The target is protein phosphatase 1 regulatory subunit 14B from Strongyloidea, possibly a single domain of it.

Target sequence: MLQEERSRVLTMKYGKQQMVLIRKRMKIENWIDVEVAKLFNGNEDNGVDIDLDTLLSLDTVPAKRKFVFDHLQRSHCPASMDKITMFLDEMIDQLKTL

Starting antibody Fv, numbered sequentially along each chain: VH: QVQLQESGPGLVKPSETLSLTCTVSGGSLSGVSYYLGWIRQPPGKGLEWIGSIDFFGITAYNPSLKSRVTISVDTSKNQFSLKMNSMTAADTAVYYCARIQLLVEDDDDDPIIPYKAYWGQGTLVTVSS VL: QSALTQPPSVSGAPGQRVAISCTGSSADFGAGSVIHWYQQLPRTAPKLLIYGNSNRASGVPDRFSGSQSGTSASLVITGLQPEDEADYFCQSFDSSTFKSVFGTGTKVTVL

A model of the two together, with the target as the first chain:
Amino acid sequence: MLQEERSRVLTMKYGKQQMVLIRKRMKIENWIDVEVAKLFNGNEDNGVDIDLDTLLSLDTVPAKRKFVFDHLQRSHCPASMDKITMFLDEMIDQLKTL
Amino acid sequence: QVQLQESGPGLVKPSETLSLTCTVSGGSLSGVSYYLGWIRQPPGKGLEWIGSIDFFGITAYNPSLKSRVTISVDTSKNQFSLKMNSMTAADTAVYYCARIQLLVEDDDDDPIIPYKAYWGQGTLVTVSS
Amino acid sequence: QSALTQPPSVSGAPGQRVAISCTGSSADFGAGSVIHWYQQLPRTAPKLLIYGNSNRASGVPDRFSGSQSGTSASLVITGLQPEDEADYFCQSFDSSTFKSVFGTGTKVTVL
């Protein structure tokens, strides 16, 4: 009852196939938020706000990486370059699933 | 760093239409995990949810207000707006805008729920002749 | 759509425990609905404390806890501090429609 009722109502709002895409994008947006907080030693009030639509609109992997790197550095990200690089690599992998 | 600011008239005459705008700075309006909401609070009273608009422009409204409320987004200005028709003295309140971030869990059966909220400072709207 | 019912006020001395109830209809606590709690300090916007019935928002001390059962929810503050003097609102969020309803609010006074 719970699962079927929830799925039916959400499908009416966004459509069933749109809902699959929406959940996938939400998972990536949520993942970015969590991983960025980790780069800031768990500080969720770090000032970084990554617009996923802008990120996806960039044509190349280097452009996507630079866009996010610049946001981290504007907020004075304390993480090592190795940790930042690992995050950017994983982010690109996540984006490929869209 | 994400900041929301309400703007609009502080005084509205009875029967007129209220128009408020919320400007977002330091962040985006877009993203499927965000929805944009309006909440009000009569002086000395509780909070009342007015409505929201999501990334696709789909609205949800408080049933008691739905007939007189419209929420819209202007992405080119990084703004979203509230329009409320037929104002009365009962509509006197502080009006807040908010950008709400949604959380989705791994299990597709889990509900999509708010987990972060950025609110504006609020703007008092008085309805008086 | 009726507001969720909360006591108008509760009070306690520093270090004590207070509990705030939040009750509503079966629809307000239906499948896919969750309870949130907000704190509102004087002349400020509300701040999210508890989301999804029992999860503390970022930066919220562990002396705040939430629970939900049936058509009732509860916010508990242990080790009450003077800074906890504020208004507290529950909110029902329907994840299937994205509609919300707030509670009537509770003023917490620290004696």

All structures and binding outcomes here are computed predictions rather than measurements.

## Design 1: light S95V

Light S95, in CDR-L3, grazes target R6 and L10. The S95V variant is predicted to lose affinity relative to the baseline, the best design so far and here the starting antibody. Valine packs against R6, but that contact may not compensate for removing a polar hydroxyl. Serine is retained.

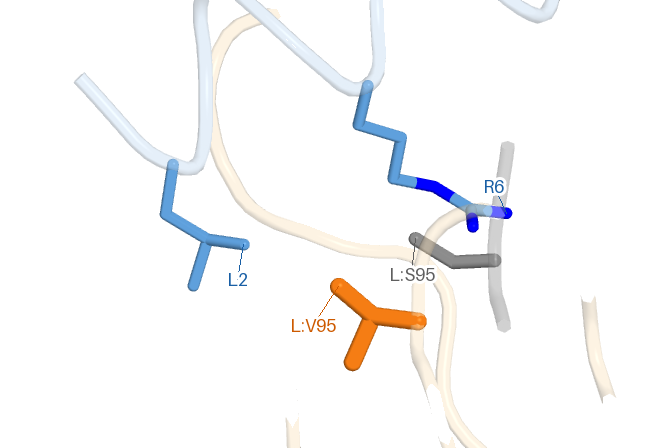
Light S95V near target L2 and R6, with the old side chain gray, the new one orange and target residues blue. Only one of the repeated predictions is pictured each time, with dashes for its possible hydrogen bonds; some don't hold up in repeat predictions, and the text doesn't count them.

## Design 2: light G32L

Light G32, in CDR-L1, makes marginal contact with target L2 and R6. Its replacement by leucine is classed as affinity-reducing in the prediction. Leucine packs on R6 and heavy Q1 moves from target G47 to D45, while heavy V2 and Y34 lose their contacts with target D49. The added bulk may disturb the fit elsewhere, and glycine stays.

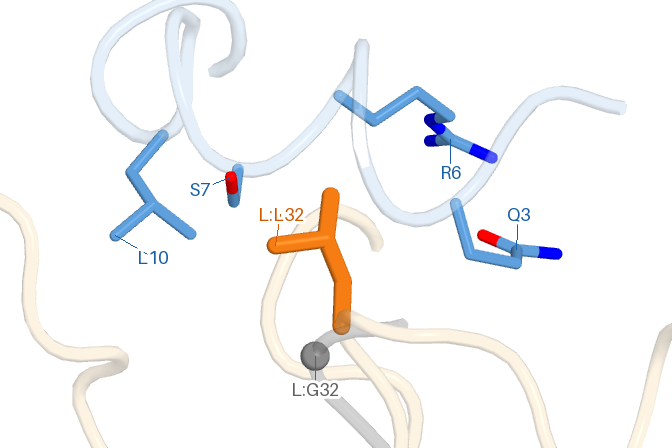
Light G32L with target Q3, R6, S7 and L10.

## Design 3: heavy L103V

Heavy L103, in CDR-H3, lies against target N30. Predicted affinity after L103V stands below that of the baseline. The variant cannot be placed reliably on the target. A shorter, β-branched side chain may cover N30 less well or unsettle the neighbouring heavy L102 and V104, whose backbones hydrogen-bond to it. Leucine is kept.

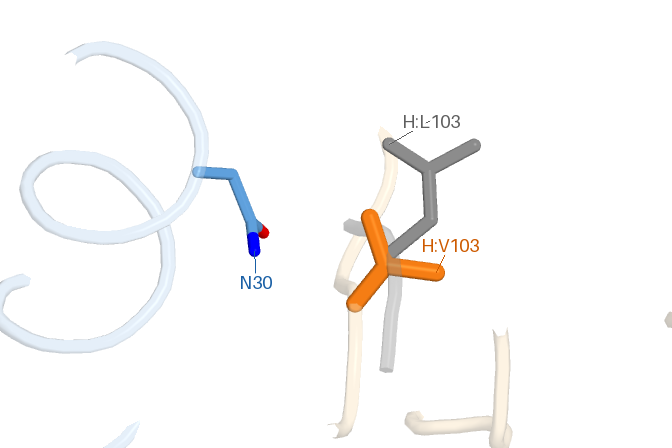
Heavy L103V beside target N30.

## Design 4: heavy Y34W+F55E+I58Y

Heavy Y34, in CDR-H1, hydrogen-bonds to target D49. In CDR-H2, heavy F55 brushes target D53 and heavy I58 rests on target K13 and Y14. The variant is expected to lose much affinity and is discarded. No dependable binding pose emerges. Tryptophan lacks the hydroxyl suited to D49 and glutamate could repel D53, but the replacements cannot be judged separately.

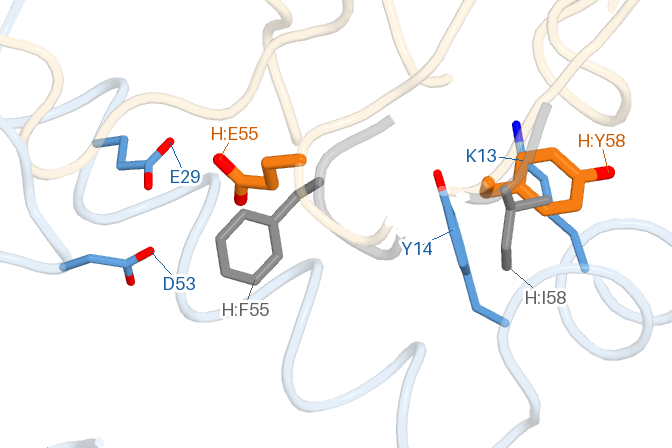
Heavy I58Y and F55E laid onto the baseline pose, with target K13, Y14, E29 and D53.

## Design 5: heavy S33T+R99T and light S96K

Heavy S33, in CDR-H1, packs on target M26 and E29 and hydrogen-bonds to E29 through both backbone and side chain. Heavy R99, in CDR-H3, forms a salt bridge with target D49, and light S96, in CDR-L3, skims target L10. The prediction classes this mutant as strongly affinity-reducing. Its placement is uncertain. Removing the charge partner of D49 and crowding E29 are both plausible causes, and none of the replacements is kept.

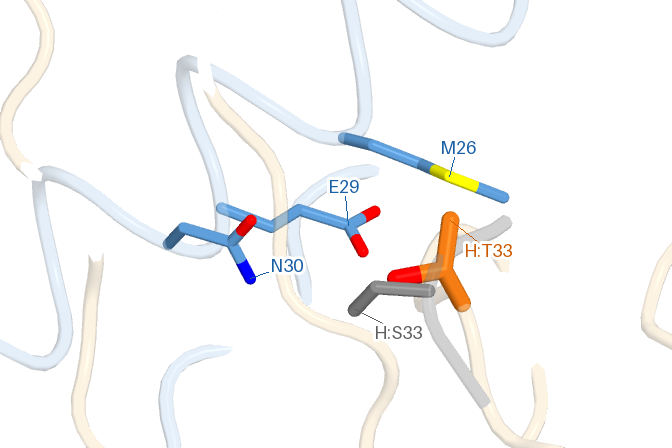
Heavy S33T laid onto the baseline pose, with target M26, E29 and N30.

## Design 6: heavy S33V+L103Y+K116A

Heavy S33 engages target M26 and E29, and heavy L103 covers target N30. Heavy K116, in CDR-H3, pairs with target D33 and lies against E44. Computed affinity after these replacements stands far below the baseline, which is unchanged. No credible pose is found. Valine cannot supply serine's side-chain hydrogen bond, alanine cannot form a salt bridge, and tyrosine adds bulk, so any of them could contribute.

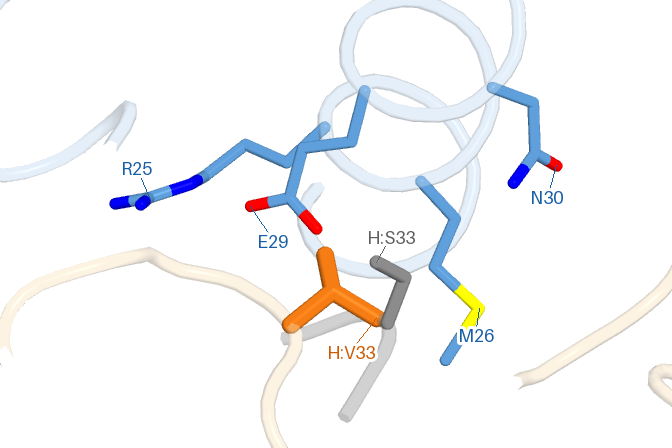
Heavy S33V laid onto the baseline pose, with target R25, M26, E29 and N30.

## Design 7: light G32E

Light G32 sits at the edge of contact with target L2 and R6. The G32E variant is predicted to lose affinity. Glutamate finds no steady partner, even in R6, and the pose shifts, separating heavy Y34 from target D49, heavy I58 from target K13 and light A31 from target L2. Leucine also cost the Y34 bond, which suggests that this position needs glycine's small size or backbone freedom. Glycine remains.

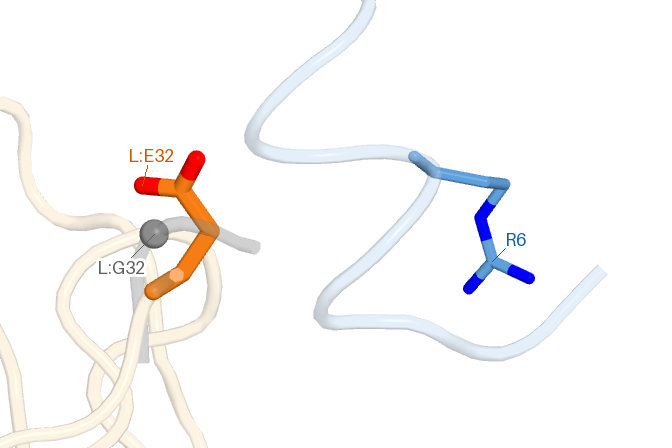
Light G32E near target R6.

## Design 8: heavy V32E

Heavy V32, in CDR-H1, nestles against target I22, R25 and M26, and its backbone hydrogen-bonds to target E29. The prediction places V32E in the strongly affinity-reducing class. The complex has no well-defined pose. A carboxylate is probably costly among these nonpolar contacts and so close to E29, despite the nearby R25. Valine is retained.

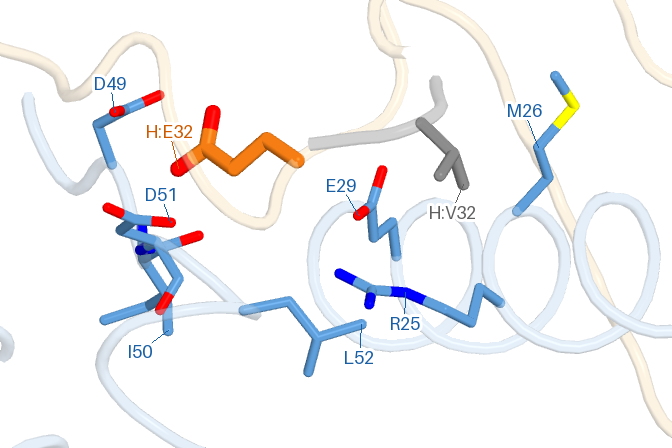
Heavy V32E laid onto the baseline pose, with target R25, M26, E29, D49, I50, D51 and L52.

## Design 9: heavy I58W

Heavy I58 packs against target K13 and Y14. Modelled affinity after I58W stands below that of the baseline. Tryptophan touches the same residues, but heavy Y34 and R99 both release target D49, and heavy Q1 leaves target G47. The broad, rigid ring may nudge the antibody away from these distant polar contacts. Isoleucine stays.

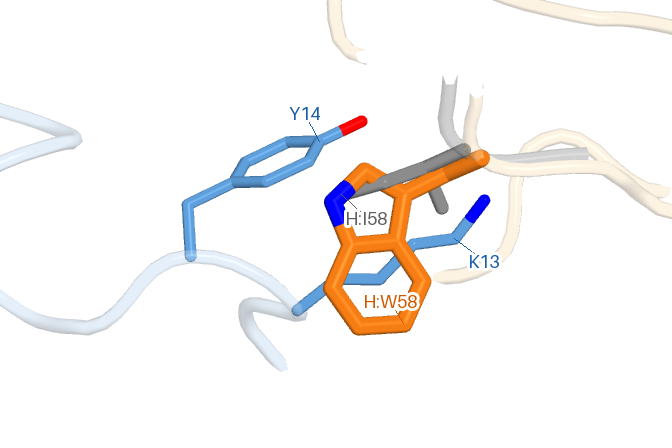
Heavy I58W with target K13 and Y14.

## Design 10: heavy G26N+S33T+D108S

Heavy G26, in CDR-H1, just reaches target D49, and heavy S33 holds target E29 and touches M26. Heavy D108, in CDR-H3, forms salt bridges with target R23 and K27. The variant is expected to lose affinity by a wide margin and is dropped. Its binding position is unresolved. Each variant that alters S33 has fared this way, but the accompanying replacements leave the cause open.

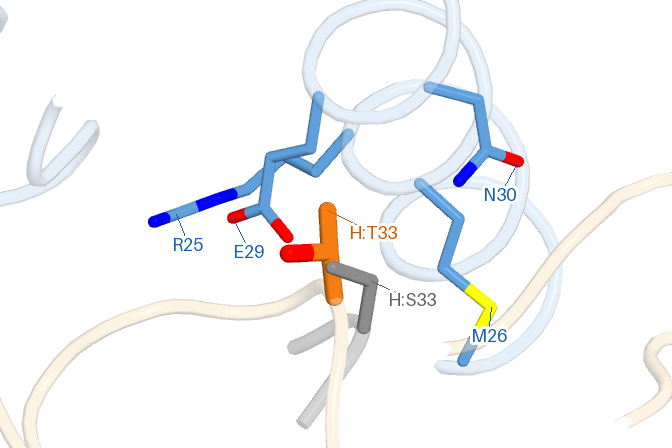
Heavy S33T laid onto the baseline pose, with target R25, M26, E29 and N30.

## Design 11: heavy S33L

Heavy S33, which lies on target M26 and hydrogen-bonds to E29, is now replaced alone. S33L is classed as strongly affinity-reducing in the prediction. Again there is no reliable pose, showing that a change here can suffice. Together with the valine variant and the hydroxyl-bearing threonine variants, this suggests a tight site that needs a side chain both small and polar. Serine is kept.

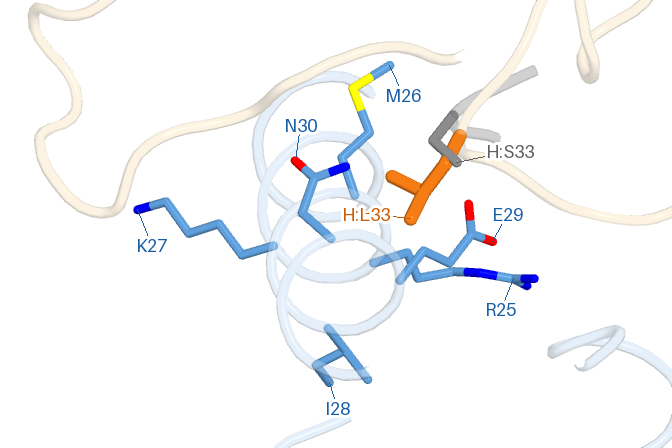
Heavy S33L laid onto the baseline pose, with target R25, M26, K27, I28, E29 and N30.

## Design 12: heavy E105G

Heavy E105, in CDR-H3, makes only glancing contact with target R23 and K27. Predicted affinity after E105G stands above that of the baseline, and this design becomes the new baseline. Glycine merely grazes K27, and light A31 loses contact with target L2, so the contacts do not explain the gain. Glycine may let the loop turn more easily or ease repulsion within its run of acidic residues.

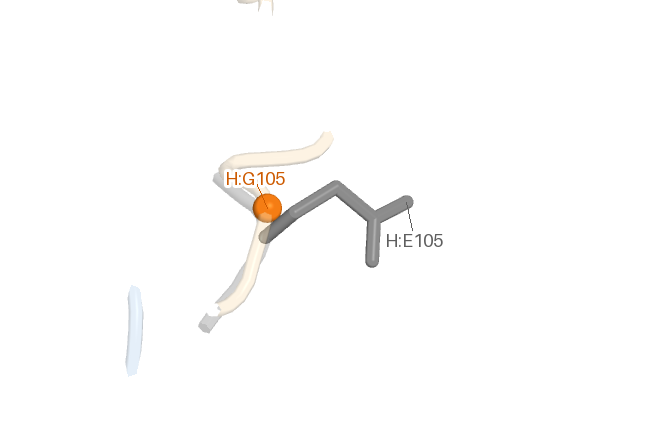
Heavy E105G, with no target residue close enough to be drawn.

## Design 13: heavy D109N

Heavy D109, in the same acidic run, has no lasting contact with the target. The D109N variant is predicted to keep roughly the affinity of the baseline. Asparagine is likewise unengaged, while heavy D108 regains a salt bridge with target R23 and heavy Q1 leaves target G47. The charge at position 109 seems to matter little in this setting, and the replacement is not adopted.

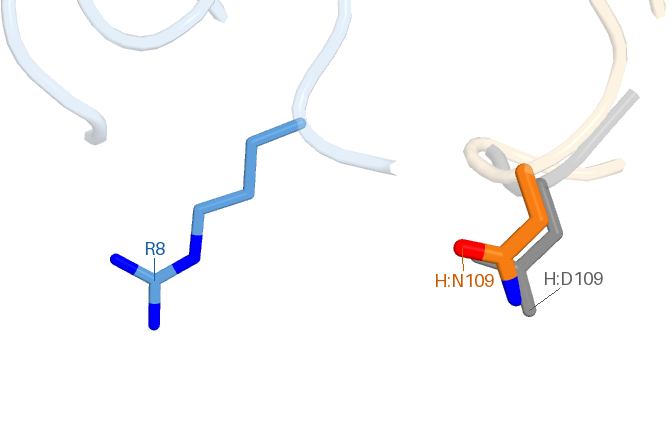
Heavy D109N near target R8.

## Design 14: heavy F56L+I58R+D110E

In the baseline CDR-H2, heavy F56 packs on target Y14 and I22, and heavy I58 on target K13. Heavy D110, in CDR-H3, has no steady partner. The prediction classes the combination as about affinity-neutral. Leucine retains only Y14, arginine hydrogen-bonds to the K13 backbone, and glutamate brushes target R23. Heavy D107 and D108 also engage R23, while heavy Q1 loses target G47. New polar contacts may offset lost packing, and the baseline stands.

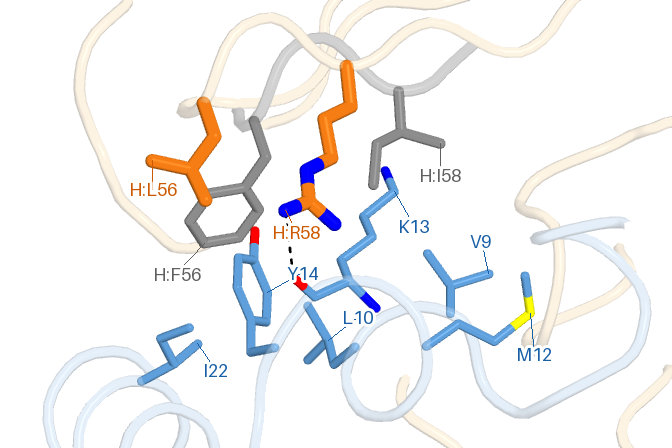
Heavy F56L and I58R with target V9, L10, M12, K13, Y14 and I22.

## Design 15: heavy F55Y+F56L and light S95R

Heavy F55 skims target D53, heavy F56 covers target Y14 and I22, and light S95 has no steady contact in the baseline. Expected affinity after these replacements stands below the baseline. Neither tyrosine nor arginine finds a lasting partner, and leucine again reaches Y14 but not I22. Heavy D107 gains a backbone bond to target R23, and heavy Q1 leaves target G47. The lost I22 packing may go uncompensated here, although no replacement is isolated. All are set aside.

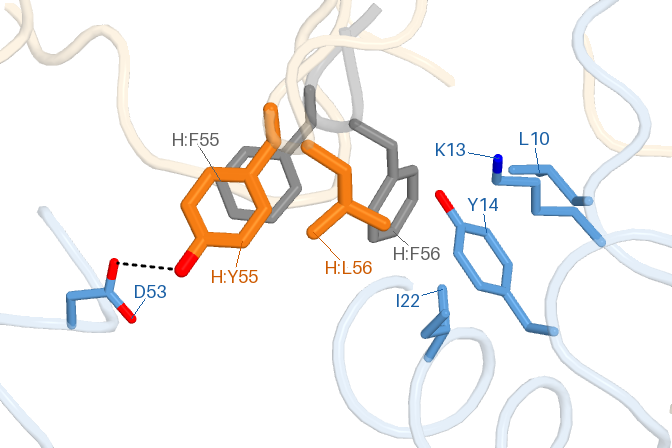
Heavy F56L and F55Y with target L10, K13, Y14, I22 and D53.

## Design 16: light K99V

Light K99, in CDR-L3, makes no sustained contact with the target. The K99V variant is predicted to hold about the same affinity as the baseline. Valine also stays clear, consistent with a position that contributes little directly. The baseline is unchanged.

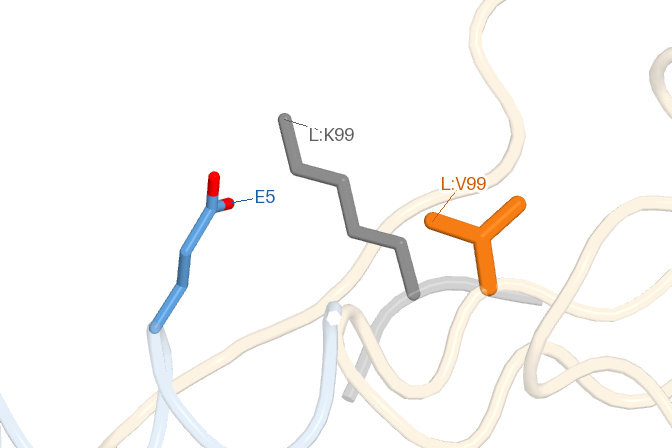
Light K99V with target E5.

## Design 17: heavy G57R+D108L and light K99V

Heavy G57, in CDR-H2, and light K99 have no steady target contacts, and heavy D108 only grazes target R23 and K27 in the baseline. The prediction classes this mutant as affinity-enhancing, and all three replacements are carried forward. Arginine and valine remain unengaged, whereas leucine packs on R23, plausibly along its aliphatic stem. The backbones of heavy G105 and D106 now hydrogen-bond to R23, and D106 trades its backbone bond to K27 for a salt bridge. Since K99V alone is neutral, the heavy-chain replacements are the likelier source of the gain, though neither is tested by itself.

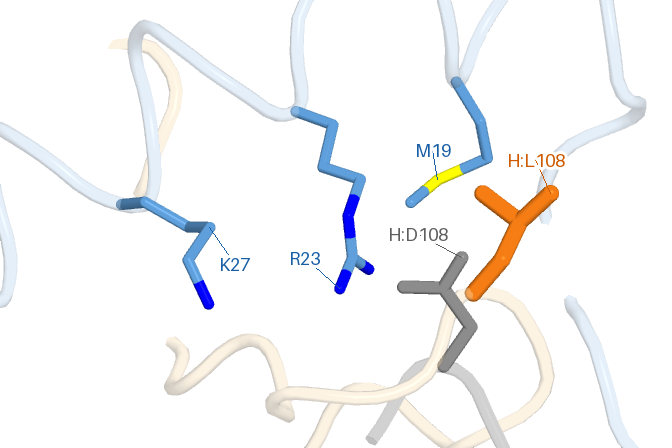
Heavy D108L with target M19, R23 and K27.

## The resulting antibody

The best design overall is design 17, carrying heavy G57R+E105G+D108L and light K99V. Its predicted binding is far better than that of the starting antibody, and its interface is modelled with confidence.

Final sequence: VH: QVQLQESGPGLVKPSETLSLTCTVSGGSLSGVSYYLGWIRQPPGKGLEWIGSIDFFRITAYNPSLKSRVTISVDTSKNQFSLKMNSMTAADTAVYYCARIQLLVGDDLDDPIIPYKAYWGQGTLVTVSS VL: QSALTQPPSVSGAPGQRVAISCTGSSADFGAGSVIHWYQQLPRTAPKLLIYGNSNRASGVPDRFSGSQSGTSASLVITGLQPEDEADYFCQSFDSSTFVSVFGTGTKVTVL

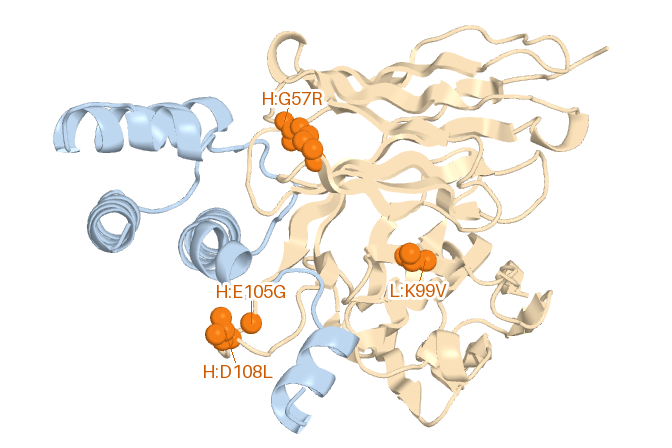
The whole final complex, with the target pale blue, the antibody pale orange and side chains that differ from the start as orange spheres.

## What the predictions favor

The predictions favor a close fit to the target helix spanning I22 to D33. This calls for a compact nonpolar side chain at heavy 32 against target R25 and M26, serine at heavy 33 for target E29, and leucine at heavy 103 on target N30, with heavy V104 packing alongside. The target's acidic residues take polar partners: heavy Y34 and R99 for D49, heavy S30 for D51, and heavy Y115 and K116 for D33.

Around target R23 and K27, the favored CDR-H3 is less acidic, with glycine at heavy 105, leucine at 108, backbone bonds to R23 and heavy D106 paired with K27. In the final model, aromatic heavy F55 and F56 together cover target Y14, Q18 and I22, heavy D109 pairs with target R8, and light S95 to F98 lie along target L10 to Y14.

The predictions disfavor a negative charge at heavy 32, a larger side chain at heavy 33, valine at heavy 103 or light 95, tryptophan at heavy 58 and added bulk at light 32. Extra packing at the rim appears to be a poor exchange for the bonds to target D49.